# Design review: a nanobody against C-C motif chemokine 17-like

Target sequence: MASLKTTLLMALILAVFYQQIEATCVTCPKECCFDVKKGLPIPRRNLDFYYKTSSECHLKAVVLVNKKGIPICANPQMSWVKKAMTVLPHKMNSS

Starting nanobody sequence: QVQLQESGGGLVQAGGSLRLTCALSERNYRIYAVGWFRQPPGKEREFVASLDVYDGDTHYTDSVKGRFTISRDNAENTLYLQMNSLKTEDTAVYYCAATASPRDSGDLDTEYWGQGTQVTVSS

This is the structural model for those sequences.
């Protein structure tokens, strides 16, 4: 017997499953960072969001995207980068 | 053009203090951030401290927190690094740096560097 509660539970399960598929990169771009920013920290007000490079990349980097849409490779071990990651939206790469 | 000139380096005993000065000179540029880097003997240049010109936000590398203080004098367009409780590991060439762009540009990644000043900390 398909009750309203059973239908709502199935919809919630499908929504969670759908969200997990979107959060997981099925085919990630092979765009890896070759190096990381070595200079002065970027003011957080000039940054929009961040994402992590593919786990297949040798260099484990974070990409900070500035307000102009320019991607900047950064070292996640730097304190200013860690601080930026606490306040910026994290975007999962999907393609 | 942006020009940076460091001064105040020298020889100092461990436990001592030293104040580095960086004179900034610019025409037709806007400065967004300023800071200090250092290059220890035989090592790559490393970040020390930075100051955001707009809101005054500061960052320090962990090894200098509580000992070094970055500050700026807007009237003299001068950047300072106060170095207290100096250790032999602080021996390096110290560079000041600035992030700047021309008036009509939005390039925030252009960095300008001084020539460096030697700091030597003896035991």
């Amino acid at each position: 017997m398909a009750s309203l509660k059973t239908t709502l539970l199935m919809a919630l399960i499908l929504a969670v499953f759908y969200q997990q598929i979107e959060a997981t990169c099925v085919t990630c771009p092979k765009e890896c960072c070759f190096d990381v920013k070595k200079g002065l920290p970027i003011p957080r007000r000039n940054l929009d969001f961040y994402y992590k490079t593919s786990s297949e990349c040798h260099l484990k980097a974070v990409v900070l995207v500035n307000k102009k849409g320019i991607p900047i490779c950064a070292n996640p071990q730097m304190s200013w980068v860690k601080k930026a990651m606490t306040v910026l939206p994290h975007k999962m790469n999907s393609s | 053009q942006v020009q940076l000139q460091e001064s105040g380096g020298g020889l100092v005993q461990a436990g001592g203090s030293l104040r580095l000065t960086c004179a900034l000179s610019e025409r037709n540029y806007r400065i967004y951030a300023v800071g200090w880097f250092r290059q220890p003997p035989g090592k790559e240049r490393e970040f020390v401290a930075s100051l955001d010109v707009y809101d005054g936000d500061t960052h320090y590398t962990d090894s200098v927190k509580g000992r070094f203080t970055i500050s700026r004098d807007n009237a003299e367009n001068t950047l300072y690094l106060q170095m207290n409780s100096l250790k032999t590991e602080d021996t390096a060439v110290y560079y000041c740096a600035a992030t700047a762009s021309p008036r009509d540009s939005g390039d925030l990644d252009t960095e300008y560097w001084g020539q460096g000043t030697q700091v030597t900390v003896s035991s």

The target was C-C motif chemokine 17-like from Unidentata, possibly one domain of the full protein. The site centred on a target loop running from Lys37 to Pro43, with Leu40 and Pro41 forming its hydrophobic middle. Helical segments added Arg44, Arg45, Trp80 and Lys83, and other loops supplied Lys68 and Met78. The starting nanobody met this surface mainly through CDR2, CDR3 and its framework residues Phe37 and Phe47.

All structures and binding outcomes here were computed, and none was measured. Residues are numbered sequentially along each chain, without an antibody numbering scheme. Each variant was made from, and compared with, the best design at that point, called the reference.

## The CDR2 and CDR3 flanks

The first variant combined Asp52 to Gln in CDR2 with Gly106 to Leu in CDR3, and computed binding went down sharply. Asp52 had formed a salt bridge with target Arg45 and rested against Pro43, while Gly106 had made a backbone hydrogen bond to target Lys68. The variant could not be placed reliably on the target. Losing the negative charge beside Arg45 was a plausible cost, as was restricting a flexible glycine, but the two could not be separated. The starting design remained the reference.

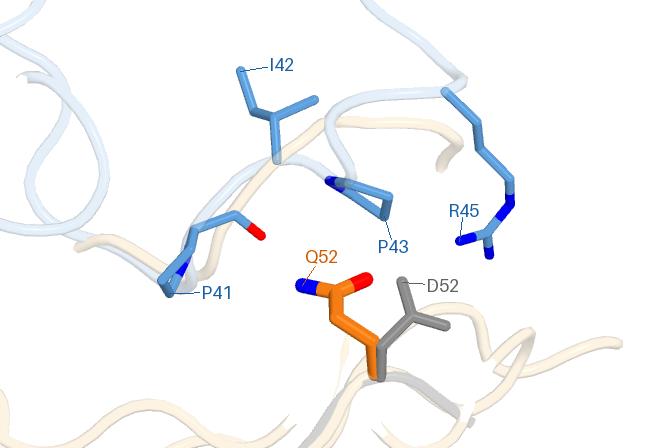
Asp52 to Gln is laid onto the reference pose near target Pro41, Ile42, Pro43 and Arg45, with the old side chain gray, the new one orange and the target residues blue. Dashes in these pictures mark polar contacts in a single prediction; the description keeps to bonds found in a majority of the models.

Glu111 to Asp, in CDR3, reduced predicted binding and was dropped. Both acids formed a salt bridge with target Lys37, lay against Gly39 and hydrogen-bonded to the Leu40 backbone. Elsewhere, binder Leu108 gained contact with target Ile70, but binder Asp57 lost its salt bridge to target Arg44, and binder His59 lost its packing against target Pro41 and Trp80. Keeping the same partners with a side chain one carbon shorter may have shifted the nanobody at the expense of CDR2.

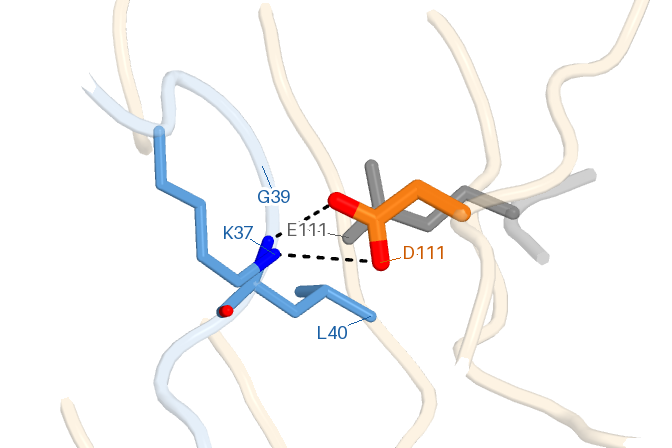
Glu111 to Asp is shown with target Lys37, Gly39 and Leu40.

## Around target Arg45 and Pro41

With Tyr32 to Asp in CDR1, predicted binding was essentially unchanged, and the reference stood. The tyrosine had only grazed target Arg45, and the aspartate stayed at the fringe of Pro43 and Arg45, apparently too distant for a salt bridge. A new contact between binder Thr99 and target Leu40 brought no evident benefit.

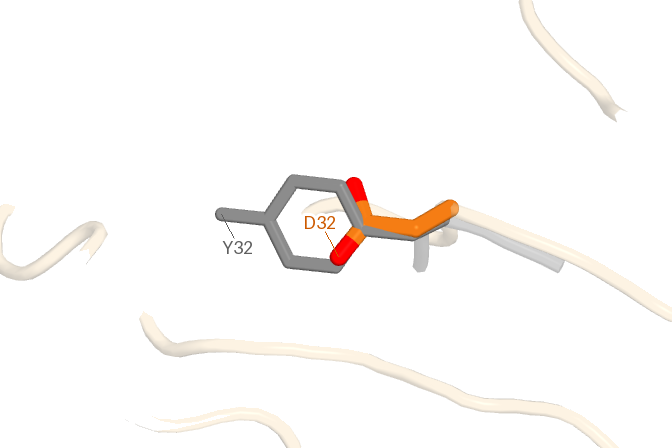
Tyr32 to Asp is shown with no target residue close enough to be drawn.

Tyr54 to Gln, in CDR2, had a neutral predicted effect and was not kept. Glutamine lay along target Arg45 as tyrosine had, and added a hydrogen bond to it. That bond may simply have made up for the lost aromatic surface.

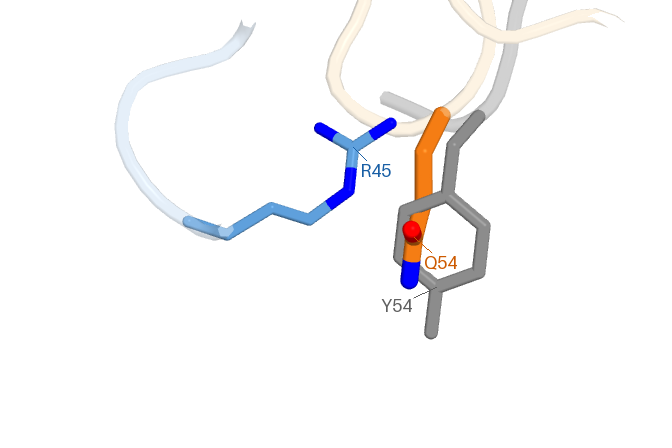
Tyr54 to Gln is shown beside target Arg45.

Ser50 to Thr, also in CDR2, was expected to hurt binding and was set aside. Serine had sat against target Pro41, whereas the threonine variant gave no dependable model of the complex. Threonine adds only a methyl group, but it branches next to the backbone, so the result suggested a close fit against the proline ring.

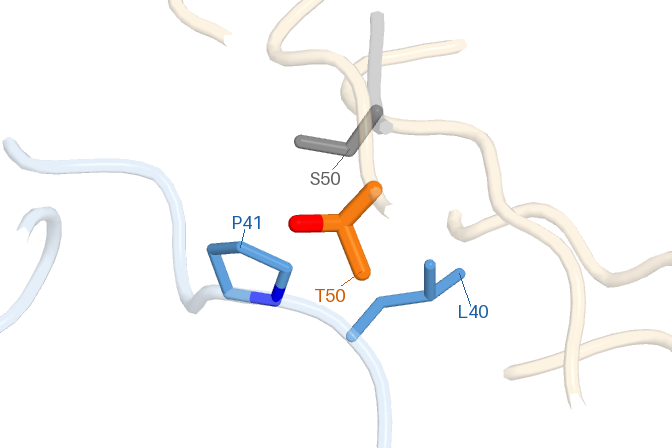
Ser50 to Thr is shown with target Leu40 and Pro41.

Pairing Gly35 to Val in CDR1 with Ser50 to Gly greatly reduced predicted binding. Gly35 had lightly touched target Leu40, next to the Pro41 contact made by Ser50, and the variant's position on the target was uncertain. Valine may have crowded the leucine, or glycine may have removed support for the proline. Neither replacement was retained.

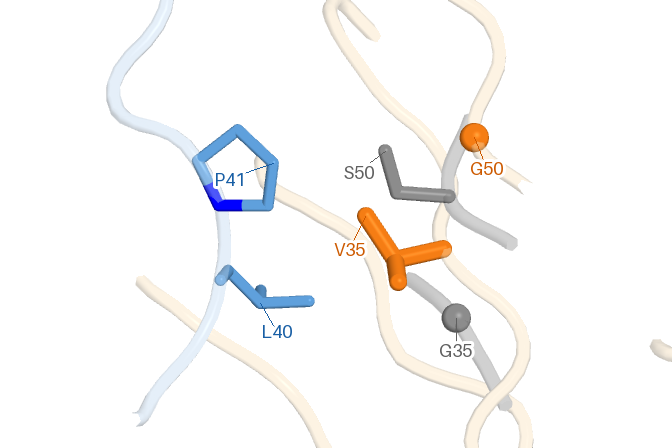
Gly35 to Val and Ser50 to Gly are shown with target Leu40 and Pro41.

Tyr54 to Phe left computed binding about level, so the tyrosine stayed. The ring still lay against target Arg45 without its hydroxyl. Together with the glutamine result, this implied that neither the hydroxyl nor the ring was essential at this position.

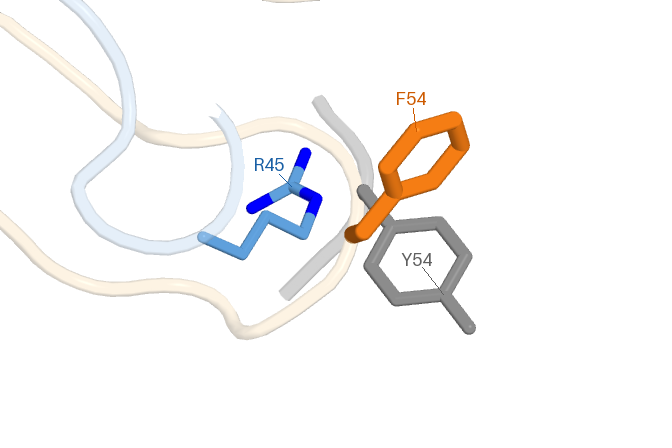
Tyr54 to Phe is shown next to target Arg45.

For Gly35 to Trp with Asp52 to Trp, the predicted effect was strongly negative, and both were discarded. No trustworthy bound arrangement emerged. One bulky indole replaced a glycine already within reach of target Leu40, and the other replaced the acid paired with target Arg45. Crowding and loss of charge were both reasonable explanations, though this variant could not apportion them.

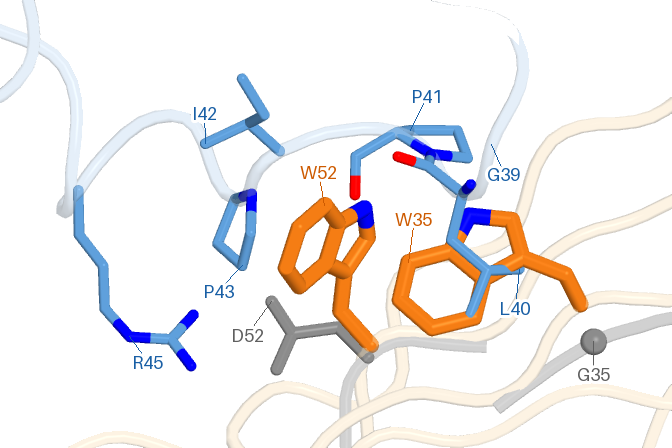
Gly35 to Trp and Asp52 to Trp are overlaid on the reference pose, with target Gly39 through Pro43 and Arg45.

## The sides facing target Lys68 and Lys83

Tyr32 to Lys together with Leu108 to Val in CDR3 made little difference to predicted binding, and the reference was kept. Tyr32 had brushed target Arg45 and Leu108 had leaned on target Asn46, but neither new residue held a consistent target contact. Binder Thr58 gained a backbone hydrogen bond to target Lys83. Either that bond compensated, or the lost contacts had contributed little.

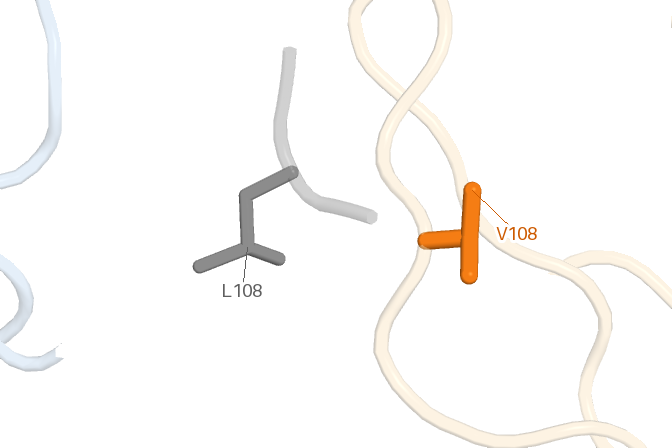
Leu108 to Val is shown with the old binder laid onto the new pose and no target residue near enough to be drawn.

His59 to Met in CDR2, combined with Ala97 to His in CDR3, sent computed binding far down and was rejected. His59 had spanned target Pro41, Trp80 and Lys83, and Ala97 had touched target Leu40. The variant's contacts could not be assigned with confidence. A flexible methionine may have been a poor substitute for the flat ring, or a large, polar histidine may not have fitted beside the leucine; neither was tested alone.

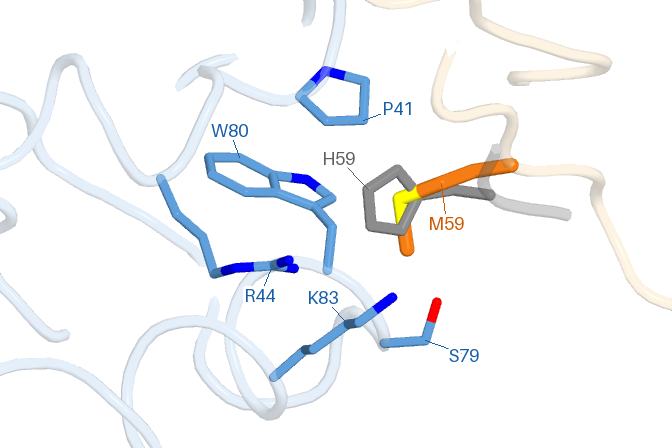
His59 to Met is shown among target Pro41, Arg44, Ser79, Trp80 and Lys83.

After Asp107 to Glu in CDR3, predicted binding held roughly steady. Both acids made only glancing contact with target Lys68, so the extra reach produced no salt bridge. Binder Leu108 picked up a contact with target Ile70 to no clear advantage, and the replacement was not adopted.

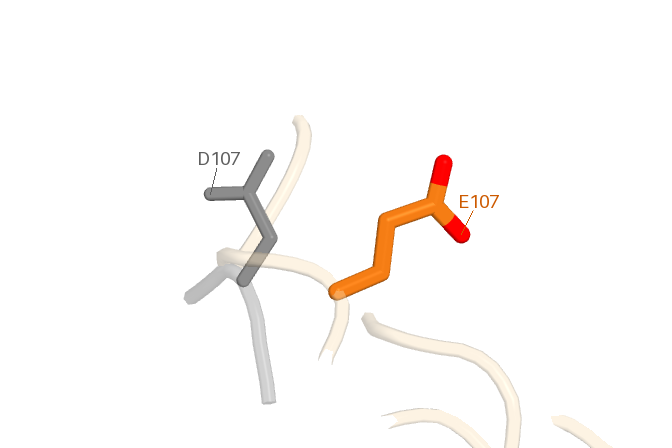
Asp107 to Glu is shown without target residues, none being close enough to draw.

Asp57 to Tyr, in CDR2, was expected neither to help nor to hurt, and it was not carried forward. Aspartate had formed salt bridges with target Arg44 and Lys83. Tyrosine instead packed against both and hydrogen-bonded to Lys83. Arginine and lysine have long aliphatic stems as well as charged tips, so one kind of interaction had plausibly been traded for another of similar worth.

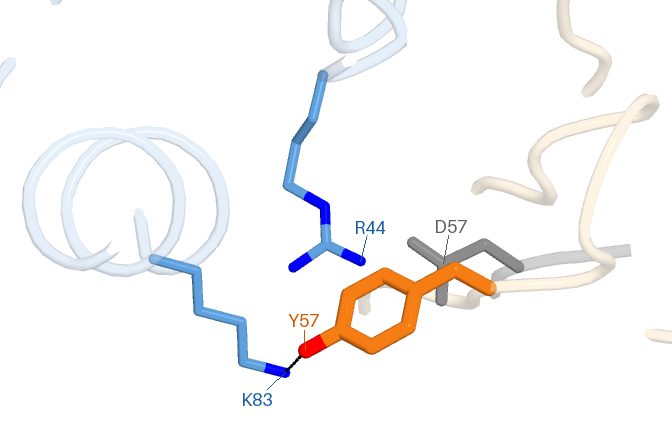
Asp57 to Tyr is shown with target Arg44 and Lys83.

## The central loop and its surroundings

Predicted binding was much reduced by Ser50 to Arg, and serine was retained. Where serine had fitted against target Pro41, the arginine variant had no well-defined placement. Excess bulk was the simplest reading, consistent with the threonine result, and a positive charge facing an already basic site may have added to the penalty.

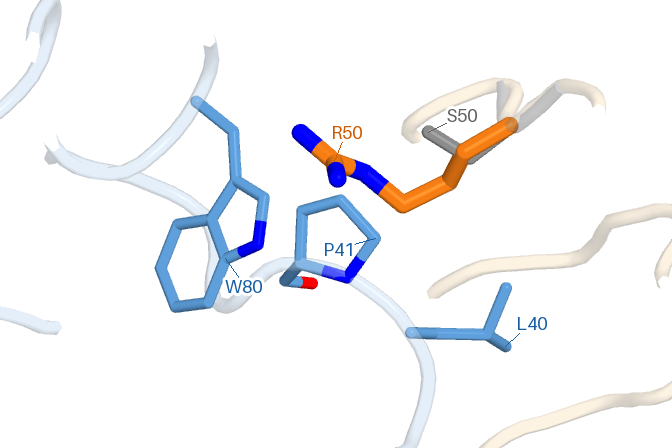
Ser50 to Arg is superimposed on the reference pose with target Leu40, Pro41 and Trp80.

Leu108 to Gly had no appreciable predicted effect and left the reference in place. Removing the side chain gave up the contact with target Asn46, leaving only a faint touch on Lys68, while binder Thr99 came to rest against target Leu40. As with valine at this position, the leucine appeared dispensable.

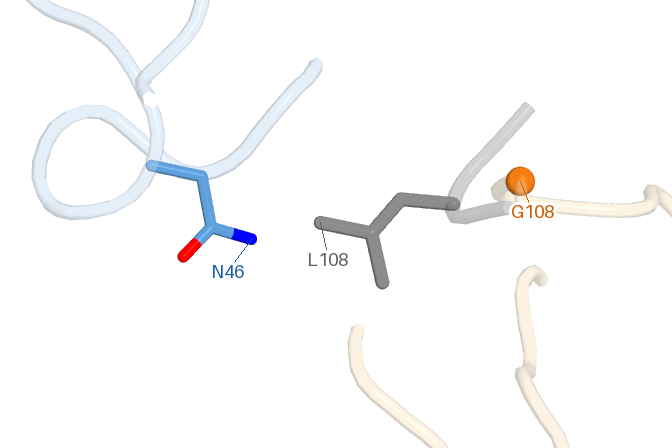
Leu108 to Gly is shown with target Asn46.

With Gly35 to Tyr, computed binding went down steeply, and the variant was abandoned. Glycine had made only marginal contact with target Leu40, and with tyrosine the complex could not be modelled reliably. This single replacement agreed with the paired ones that had put valine or tryptophan here. Gly35 probably mattered for the space it left, either for the target loop or within the nanobody itself.

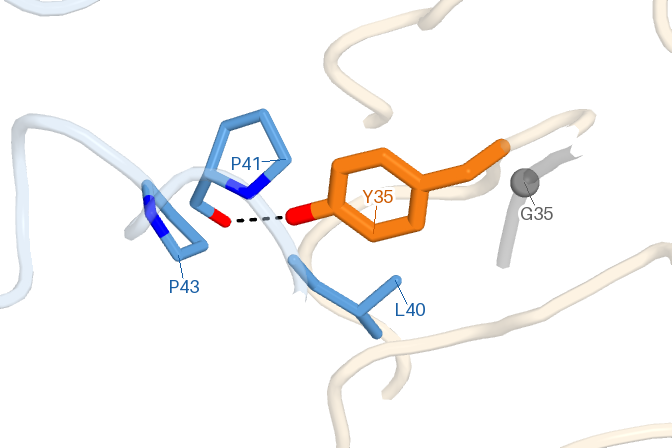
Gly35 to Tyr is shown with target Leu40, Pro41 and Pro43.

Ser50 to Glu with Asp52 to Asn had a negative predicted effect, and neither was kept. The original residues had contacted target Pro41, Pro43 and Arg45, but the variant's binding geometry was unresolved. Moving the negative charge from position 52 to 50 preserved net charge, which was evidently not enough. Glutamate may have been too large beside Pro41, and neutral asparagine could not have formed the Arg45 salt bridge.

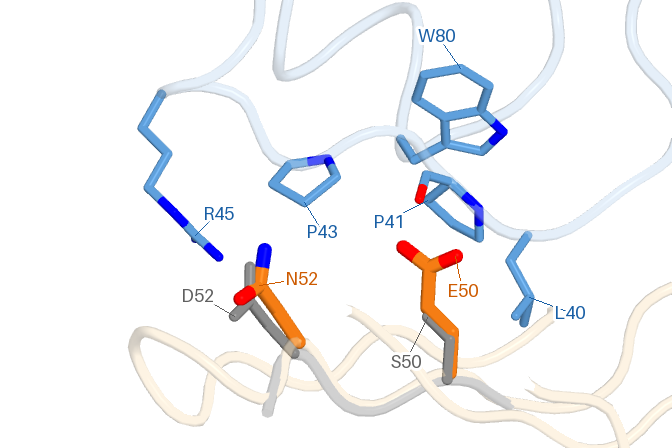
Ser50 to Glu and Asp52 to Asn are laid onto the reference pose with target Leu40, Pro41, Pro43, Arg45 and Trp80.

Ala33 to Met, in CDR1, greatly improved predicted binding, and this variant became the reference. Alanine had scarcely reached target Leu40, whereas methionine lay across Leu40, Pro41 and Pro43. Its unbranched, nonpolar side chain probably followed the contour of the loop and buried hydrophobic surface that alanine had left uncovered. Binder His59 lost its contact with target Pro41, apparently at little cost by comparison.

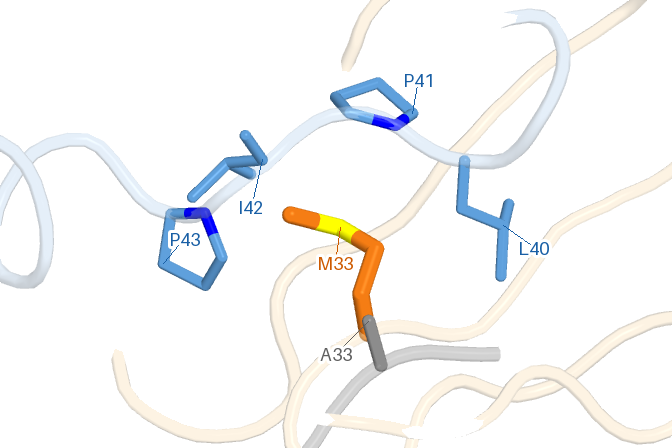
Ala33 to Met is shown with target Leu40, Pro41, Ile42 and Pro43.

## The target's Arg44 and Arg45 pair

Tyr54 to Asp and Asp57 to Glu were made together on the Met33 reference, and computed binding went up. Asp54 kept the packing against target Arg45 and added a salt bridge to it. Glu57 held the salt bridge to target Arg44 but gave up the one to Lys83. The new charge pair was a plausible source of the gain, since uncharged replacements at position 54 had changed little, but neither replacement was tested alone. Both were carried forward.

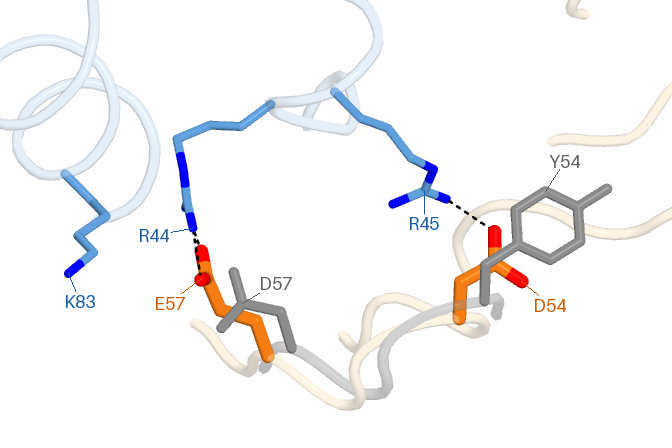
Tyr54 to Asp and Asp57 to Glu are shown with target Arg44, Arg45 and Lys83.

## The whole interface

The best design overall carried Ala33 to Met, Tyr54 to Asp and Asp57 to Glu. Its predicted binding was far better than that of the starting nanobody, and its interface was modelled with confidence.

Final nanobody sequence: QVQLQESGGGLVQAGGSLRLTCALSERNYRIYMVGWFRQPPGKEREFVASLDVDDGETHYTDSVKGRFTISRDNAENTLYLQMNSLKTEDTAVYYCAATASPRDSGDLDTEYWGQGTQVTVSS

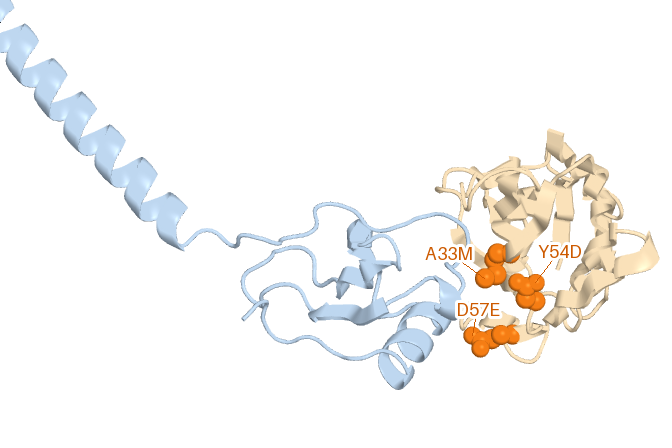
The final complex is shown with the target pale blue, the binder pale orange and the side chains that differ from the start as orange spheres.

The predictions favored a close, largely nonpolar fit around the target's central loop. Binder Met33 covered target Leu40, Pro41 and Pro43, and gave the one gain traceable to a single replacement. Binder Phe37 and Ala97 also met Leu40, while Phe47 and Ser50 met Pro41. Beside them, binder His59 lay against target Trp80 and Lys83 and hydrogen-bonded to Ser79. The two phenylalanines were never varied, so their importance was inferred from contacts alone.

Around that core, the predictions favored acids able to reach the target's basic residues: Asp52 and Asp54 for Arg45, Glu57 for Arg44, and Glu111, in preference to aspartate, for Lys37. Position 57 also tolerated tyrosine, and the replacements tried at binder positions 32, 107 and 108 mattered little. The changes to avoid were bulky side chains at Gly35 and anything larger than serine at position 50. Replacing Asp52, His59 or Ala97 also looked unfavorable, although that evidence came only from paired replacements.